# Shaping a minibinder against the UPF0146 protein Ferp_0825

The target is the UPF0146 protein Ferp_0825 from Archaeoglobaceae: MTKFKALGEYIANNYSGKIVEVGVGSYYEVAEYLKRRGFEVVTIDISPRREETIKDDVLNPRVEIYEGASLIYAIRPPYEIQESIIKLAEKIGCDAIIVPLKSEVVEGGKLTTYRGVSFYVFRR

The starting design is a 63-residue minibinder: MTLEEELKELIEELKLYADDPGEVEGAILRLEFARNTKDPKKREKYYKRTIKNLKAYLKKAKQ

A model of the two together, with the target as the first chain:
Amino acid sequence: MTKFKALGEYIANNYSGKIVEVGVGSYYEVAEYLKRRGFEVVTIDISPRREETIKDDVLNPRVEIYEGASLIYAIRPPYEIQESIIKLAEKIGCDAIIVPLKSEVVEGGKLTTYRGVSFYVFRR
Amino acid sequence: MTLEEELKELIEELKLYADDPGEVEGAILRLEFARNTKDPKKREKYYKRTIKNLKAYLKKAKQ
Repeated sequence: MTKFKALGEYIANNYSGKIVEVGVGSYYEVAEYLKRRGFEVVTIDISPRREETIKDDVLNPRVEIYEGASLIYAIRPPYEIQESIIKLAEKIGCDAIIVPLKSEVVEGGKLTTYRGVSFYVFRR
Repeated sequence: MTLEEELKELIEELKLYADDPGEVEGAILRLEFARNTKDPKKREKYYKRTIKNLKAYLKKAKQ
């Protein structure tokens, strides 16, 4: 089921170039969609489930992995990961998108709803 | 009752009101992340934040 298809559509409509997903886990559908749309997509996880996913801990990131990105996004990341993504995007000079749990608010971001999916956008 | 025990109870209650199993799975991951956070001050912060968010969500869902 493509629960976050609208997120992929939003990203494809608003960003170009290199896109990085942090904490991809086992849910690659958005990254795969973006790849099919022609984006350079890097997926990151501390415990990669696929060979193409780069092992990195965003709490202590290897910044070169993220350089040149136009967007760093994460789907349902824990709080410390949310904070680290926002700081990393600020350092890189790109936008961040956080898709939280429905019970969560991500402070400092602009709440955006697109085709039934809600997420917070942090513009650089 | 410990913060971990309180959060576990809220997650069990969340199962009754969540419209998406991914929301329950995400809350469980918040519990696991907090449990595995070594800095006790950060760990307490993460438990309390998750508890606060779930309490507010559940209160709204019950109305």

The site is built mainly from two stretches of the target. One runs from Arg76 through Pro77 and Pro78 into a helix bearing aromatic Tyr79 and acidic Glu80 and Glu83. The other is a loop presenting Leu101, Lys102, Ser103 and Glu104. The binder meets them chiefly with its second and third helices.

All structures and effects on binding described here are computed predictions rather than measurements. Each mutant is made from the running best, initially the starting design, and compared with it.

## Charged contacts around the target helix

The first mutant is Glu23Val + Phe33Lys + Thr50Trp. Binder Glu23 forms a salt bridge with target Arg76 and a hydrogen bond to the Lys102 backbone, Phe33 rests on target Pro78 and Glu80, and Thr50 grazes target Tyr79. Predicted affinity following these replacements turns out far lower. No reliable pose emerges, so lost charge pairing, lost packing and added bulk all remain possible causes.

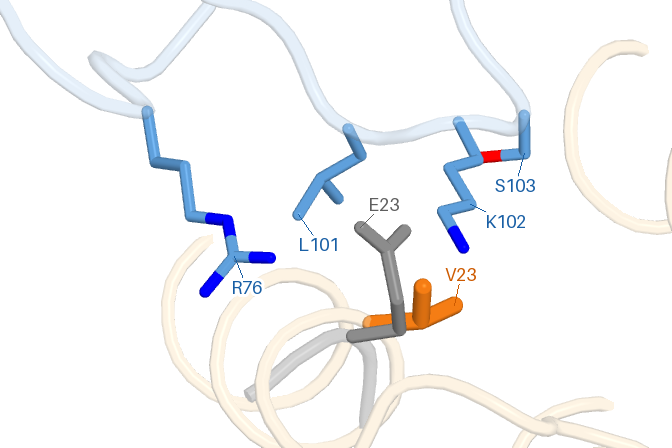
Glu23Val is overlaid on the earlier pose, with the old side chain gray, the new one orange, and target Arg76, Leu101, Lys102 and Ser103 blue. Each close-up shows one of several predicted models, with close polar atoms joined by dashes; only those that persist from model to model count as bonds in the text.

Lys45Thr replaces a helix 3 lysine that pairs with target Glu83. Per the model, it probably leaves affinity about the same, and the starting design stays. Threonine makes no lasting contact, which suggests that this salt bridge contributes little.

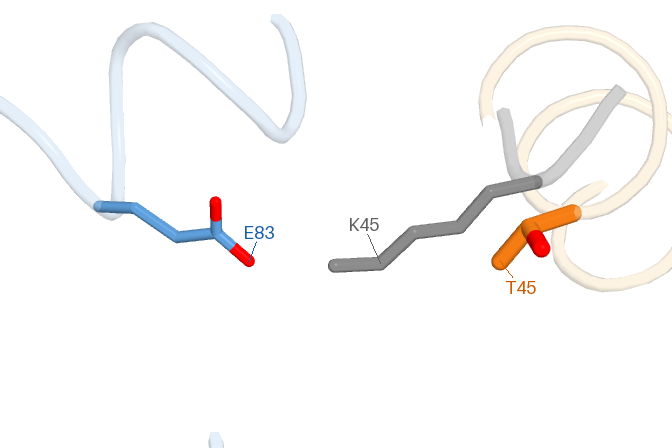
Lys45Thr is shown beside target Glu83.

Glu23Arg + Arg49Val + Thr50Ile changes the partner of target Arg76, an arginine that lies on target Tyr79 and pairs with Glu83, and the threonine next to that arginine. Following these replacements, the binder is predicted to bind more weakly. Its placement is uncertain, but a positive charge facing target Arg76 and Lys102 is a plausible liability.

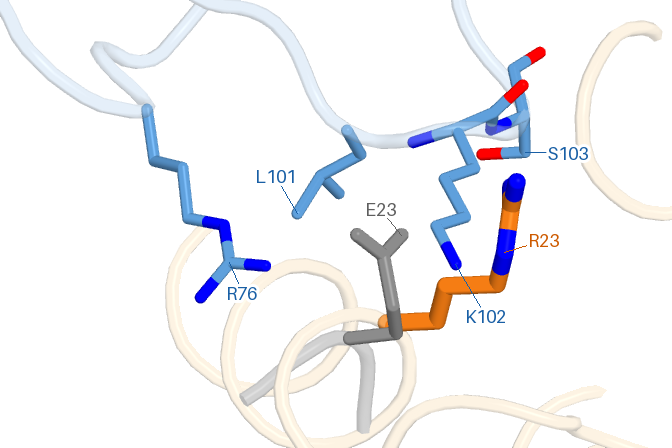
Glu23Arg is overlaid on the earlier pose near target Arg76, Leu101, Lys102 and Ser103.

## The surface from target Leu101 to Glu80

Ala27Val enlarges a helix 2 residue that just reaches target Leu101. Incorporating it is expected to boost affinity, and this mutant becomes the running best. Valine brushes target Leu101 and Ser103, and binder Thr50 gains a hydrogen bond to target Tyr79, although Asp20 and Arg30 lose polar links to target Arg76. The branched side chain may fill spare room and settle the helices slightly differently.

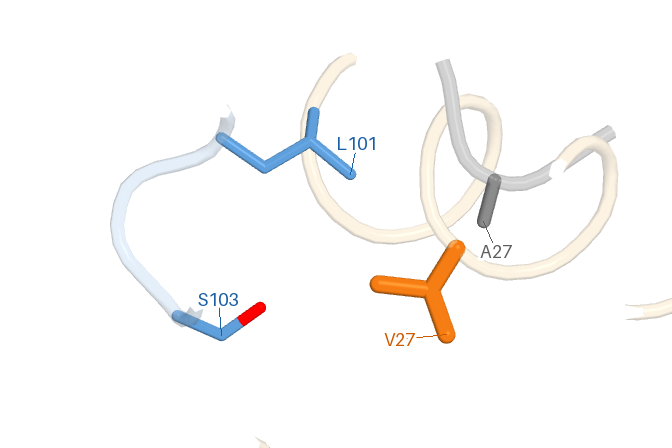
Ala27Val is shown with target Leu101 and Ser103.

In Gly22Met + Lys42Ser + Tyr46Phe, the original glycine skims target Arg76, the lysine pairs with target Glu80, and the tyrosine lies against target Tyr79 and Glu80. Relative to the running best, the modelled mutant probably binds worse. Met22 adds little, Ser42 loses contact, and Phe46 keeps only target Tyr79. A looser hold on target Glu80 is the likely cost.

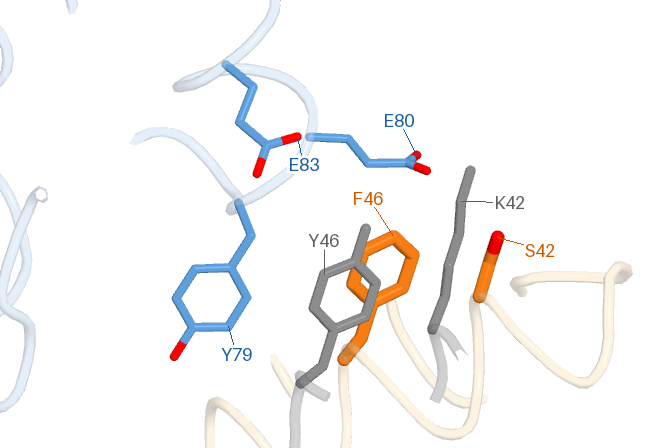
Tyr46Phe and Lys42Ser appear with target Tyr79, Glu80 and Glu83.

Phe33Met + Thr50Ile + Leu54Val alters a ring covering target Pro78 through Glu80, the threonine bonded to target Tyr79, and a leucine grazing target Ser103. Computed affinity turns out far lower. Met33 reaches only target Pro78, Ile50 trades the hydrogen bond for packing, and binder Glu23 and Lys42 lose their salt bridges. The disturbance seems to spread across the interface, with no single replacement identifiable as the cause.

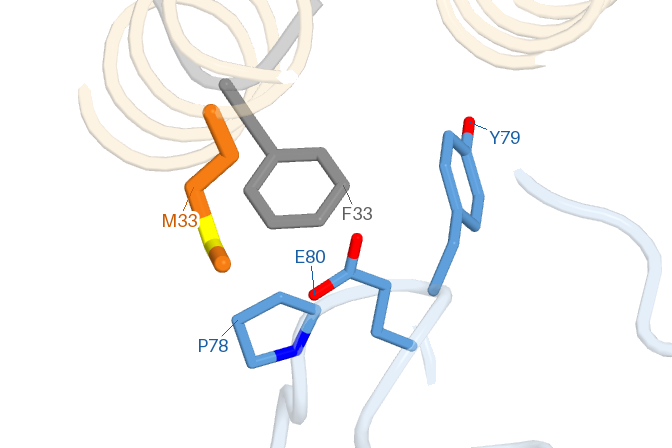
Phe33Met is shown against target Pro78, Tyr79 and Glu80.

## The basic patch at target Lys3, Arg76 and Lys102

Asp20Thr + Glu23Val + Arg49Leu replaces the salt-bridge partners of target Lys3, Arg76 and Glu83, respectively. Per the model, this probably lowers affinity sharply. No dependable complex is found, perhaps because these charge pairs help orient the binder.

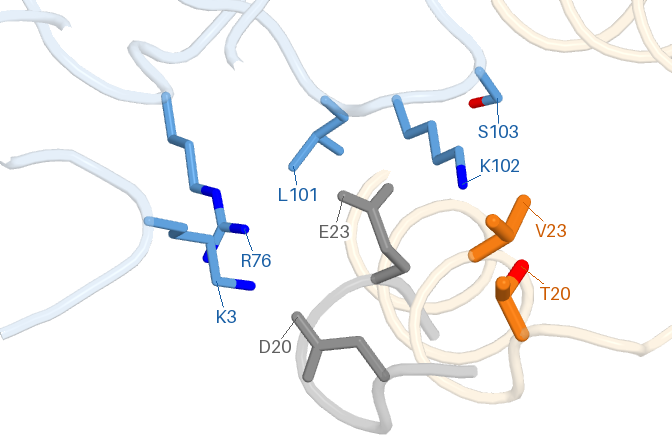
Glu23Val and Asp20Thr appear with target Lys3, Arg76 and Leu101 through Ser103.

Asp20Phe + Lys42Met + Tyr57His changes the partners of target Lys3 and Glu80, along with a tyrosine resting on target Lys102 and Ser103. Following these replacements, the binder is expected to bind more weakly. The pose shifts: Phe20 meets target Lys3, Phe4 and Tyr27, while His57 takes over from Glu23 at target Leu101 and Lys102. Met42 holds nothing steadily. The new packing apparently fails to repay the lost contacts.

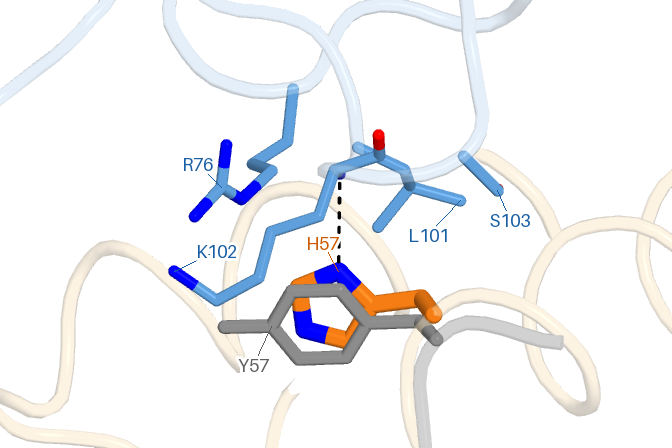
Tyr57His is shown near target Arg76 and Leu101 through Ser103, with the old binder overlaid on the new pose.

## Between target Tyr79 and Glu104

Asn53His replaces a helix 3 residue lying against target Glu104. Incorporating it is predicted to reduce affinity greatly. The binder can no longer be placed with confidence, so contacts offer no explanation; the ring may fit poorly among its present neighbours.

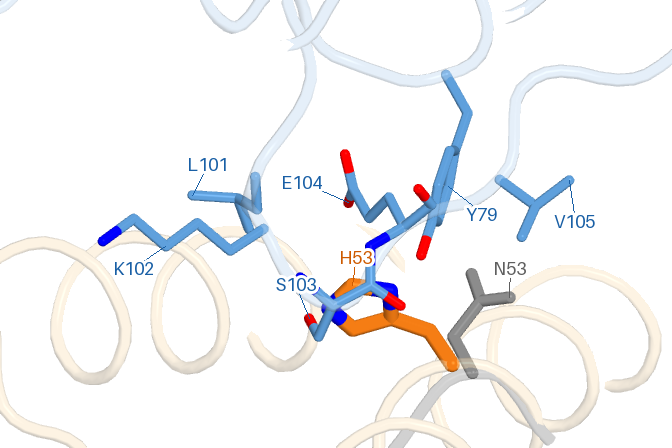
Asn53His is overlaid on the earlier pose beside target Tyr79 and Leu101 through Val105.

Phe33His + Lys45Arg exchanges the ring over target Pro78 through Glu80 and the partner of target Glu83. Relative to the running best, the modelled mutant probably binds better, and both replacements are carried forward. His33 touches only target Glu80, and Arg45 preserves the salt bridge. A polar ring and arginine's broad charged group may suit this acidic surface, although the contacts alone do not explain the gain.

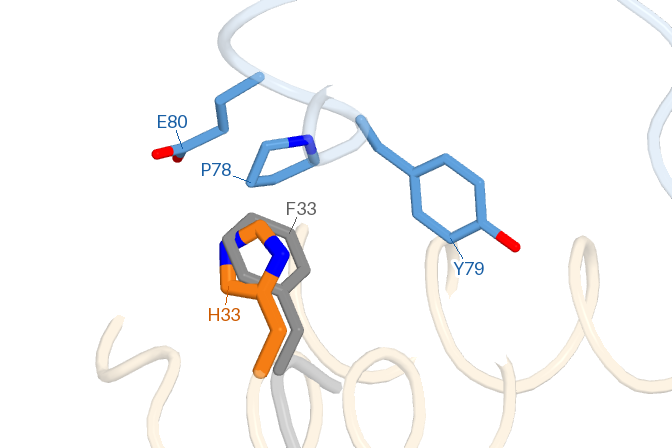
Phe33His is shown with target Pro78, Tyr79 and Glu80.

Leu14Tyr + Asn53His changes a helix 1 leucine with no stable target contact and the asparagine now resting on target Ser103 and Glu104. Predicted affinity turns out far lower. Tyr14 stays off the target, and His53 meets target Leu101 and Glu104. Binder Arg49 and Thr50 lose hydrogen bonds to target Gln82 and Tyr79, suggesting that helix 3 is unsettled in this setting.

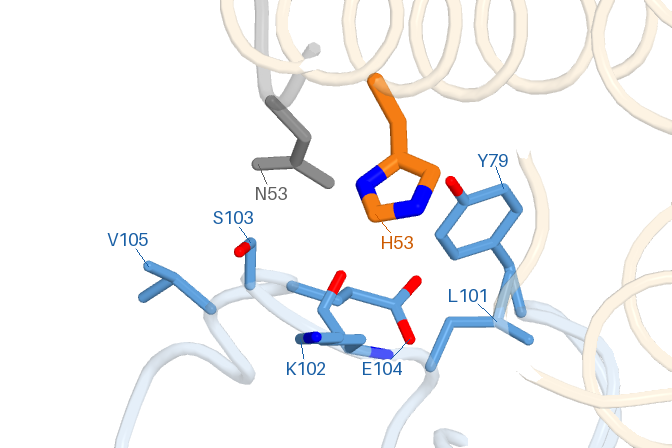
Asn53His appears with target Tyr79 and Leu101 through Val105.

In Ala34Ile + Thr50Met + Asn53His, the original alanine has no lasting contact, the threonine bonds to target Tyr79, and the asparagine touches target Ser103 and Glu104. Per the model, the combination probably boosts affinity, and it becomes the running best. Ile34 and Met50 both press against target Tyr79, while His53 lies on target Glu104 and Val105 and hydrogen-bonds to the latter's backbone. Hydrophobic packing around the tyrosine may position helix 3 to accommodate histidine. A replacement that is costly alone can thus belong to a favorable combination.

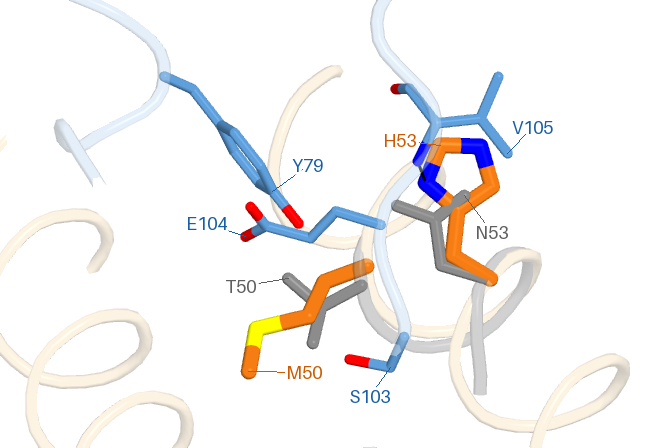
Asn53His and Thr50Met appear with target Tyr79 and Ser103 through Val105.

## The target's proline pair and neighbouring loop

Arg30Ile + His53Leu replaces that histidine on target Glu104 and Val105, together with a helix 2 arginine. Binder Arg30 bonds to the backbone of target Pro77, lies along Pro78, Tyr79 and Leu101, and pairs with Glu104. Following these replacements, the binder is predicted to bind far more weakly. No trustworthy pose remains, plausibly because isoleucine has neither the reach nor the polarity to link both stretches of the site.

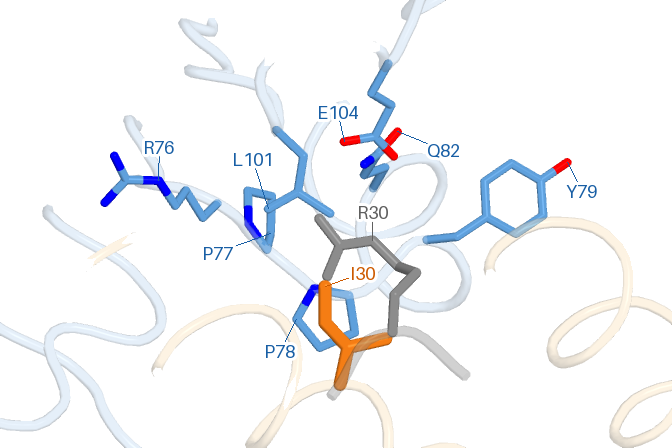
Arg30Ile is shown among target Arg76 through Tyr79, Gln82, Leu101 and Glu104.

Arg30Leu + Tyr46Ala changes the same arginine and a tyrosine that covers target Tyr79, Glu80 and Glu83, hydrogen-bonding to the last. Incorporating the pair is expected to reduce affinity severely. Placement is again uncertain. The two mutants implicate binder Arg30, though neither isolates it.

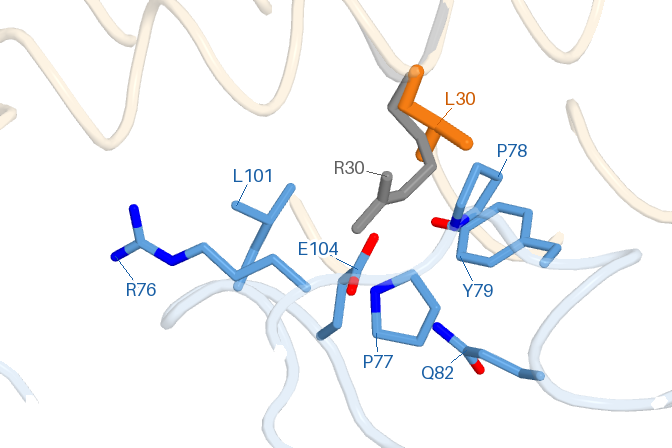
Arg30Leu is overlaid on the earlier pose among target Arg76 through Tyr79, Gln82, Leu101 and Glu104.

Leu14Tyr + Arg49Lys + His53Phe alters the noncontacting leucine, an arginine touching target Tyr79 and Gln82, and the histidine on target Glu104. The latter two also bond to the backbone of target Val105. Relative to the running best, the modelled mutant probably binds better, and all three replacements are kept. Tyr14 remains off the target, Lys49 retains target Tyr79, and Phe53 spreads over target Leu101, Ser103 and Glu104. Binder Val27 also closes on target Leu101, so nonpolar packing may outweigh the lost hydrogen bonds.

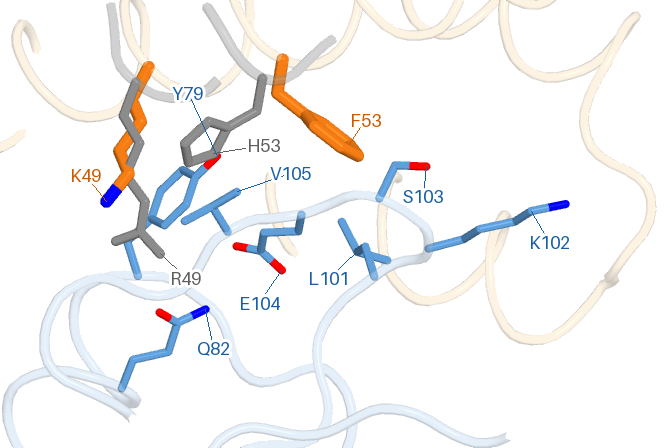
His53Phe and Arg49Lys appear with target Tyr79, Gln82 and Leu101 through Val105.

Glu25Ser + His33Arg replaces a glutamate hydrogen-bonded to target Tyr27 and a histidine now lying on target Pro78 and Ile81. Computed affinity turns out lower, and the running best stands. Arg33 keeps the same partners, whereas Ser25 loses contact. Either the missing hydrogen bond or the added positive charge could be responsible.

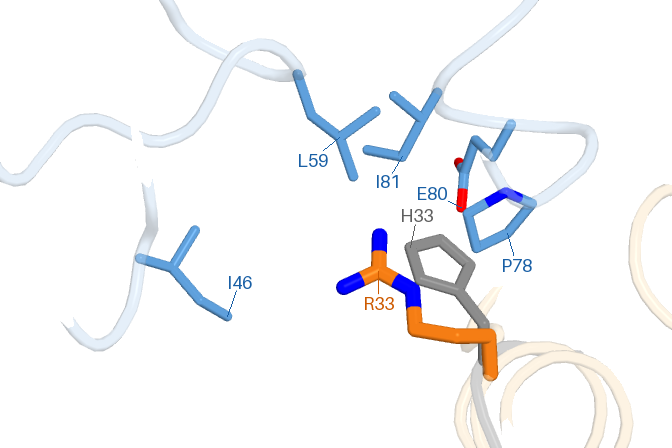
His33Arg is shown with target Ile46, Leu59, Pro78, Glu80 and Ile81.

## The whole interface

The overall best design carries Leu14Tyr + Ala27Val + Phe33His + Ala34Ile + Lys45Arg + Arg49Lys + Thr50Met + Asn53Phe. Its interface is confidently modelled, and it is predicted to bind far better than the starting design.

Its sequence is: MTLEEELKELIEEYKLYADDPGEVEGVILRLEHIRNTKDPKKRERYYKKMIKFLKAYLKKAKQ

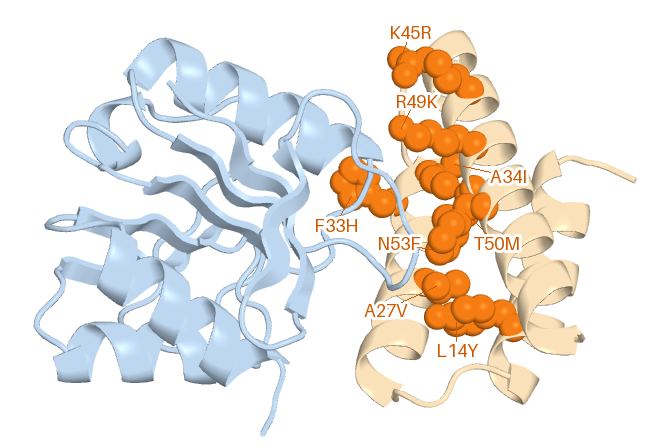
The final complex shows the target in pale blue and the binder in pale orange, with side chains that differ from the start as orange spheres.

The predictions favor a well-packed centre surrounded by complementary charges. Binder Ile34, Tyr46, Met50 and the long side chain of Lys49 gather around target Tyr79. Valine at binder position 27, the only improvement isolated by a single replacement, meets target Leu101. A ring at position 53 suits the target loop, but is favored only in designs that also carry Ile34 and Met50.

Among the binder's polar positions, the predictions favor arginine at 30 to span the site, glutamate at 23 for the basic patch, and positive residues at 42 and 45 facing target Glu80 and Glu83, although the charge at 45 appears dispensable in the starting design. Histidine at 33 and a hydrogen-bonding glutamate at 25 complete the edge.

The changes to avoid, judging mostly from combined replacements, are aliphatic residues at 30, removal or reversal of the charge at 23, loss of the hold on target Glu80, and histidine at 53 without the accompanying packing around target Tyr79.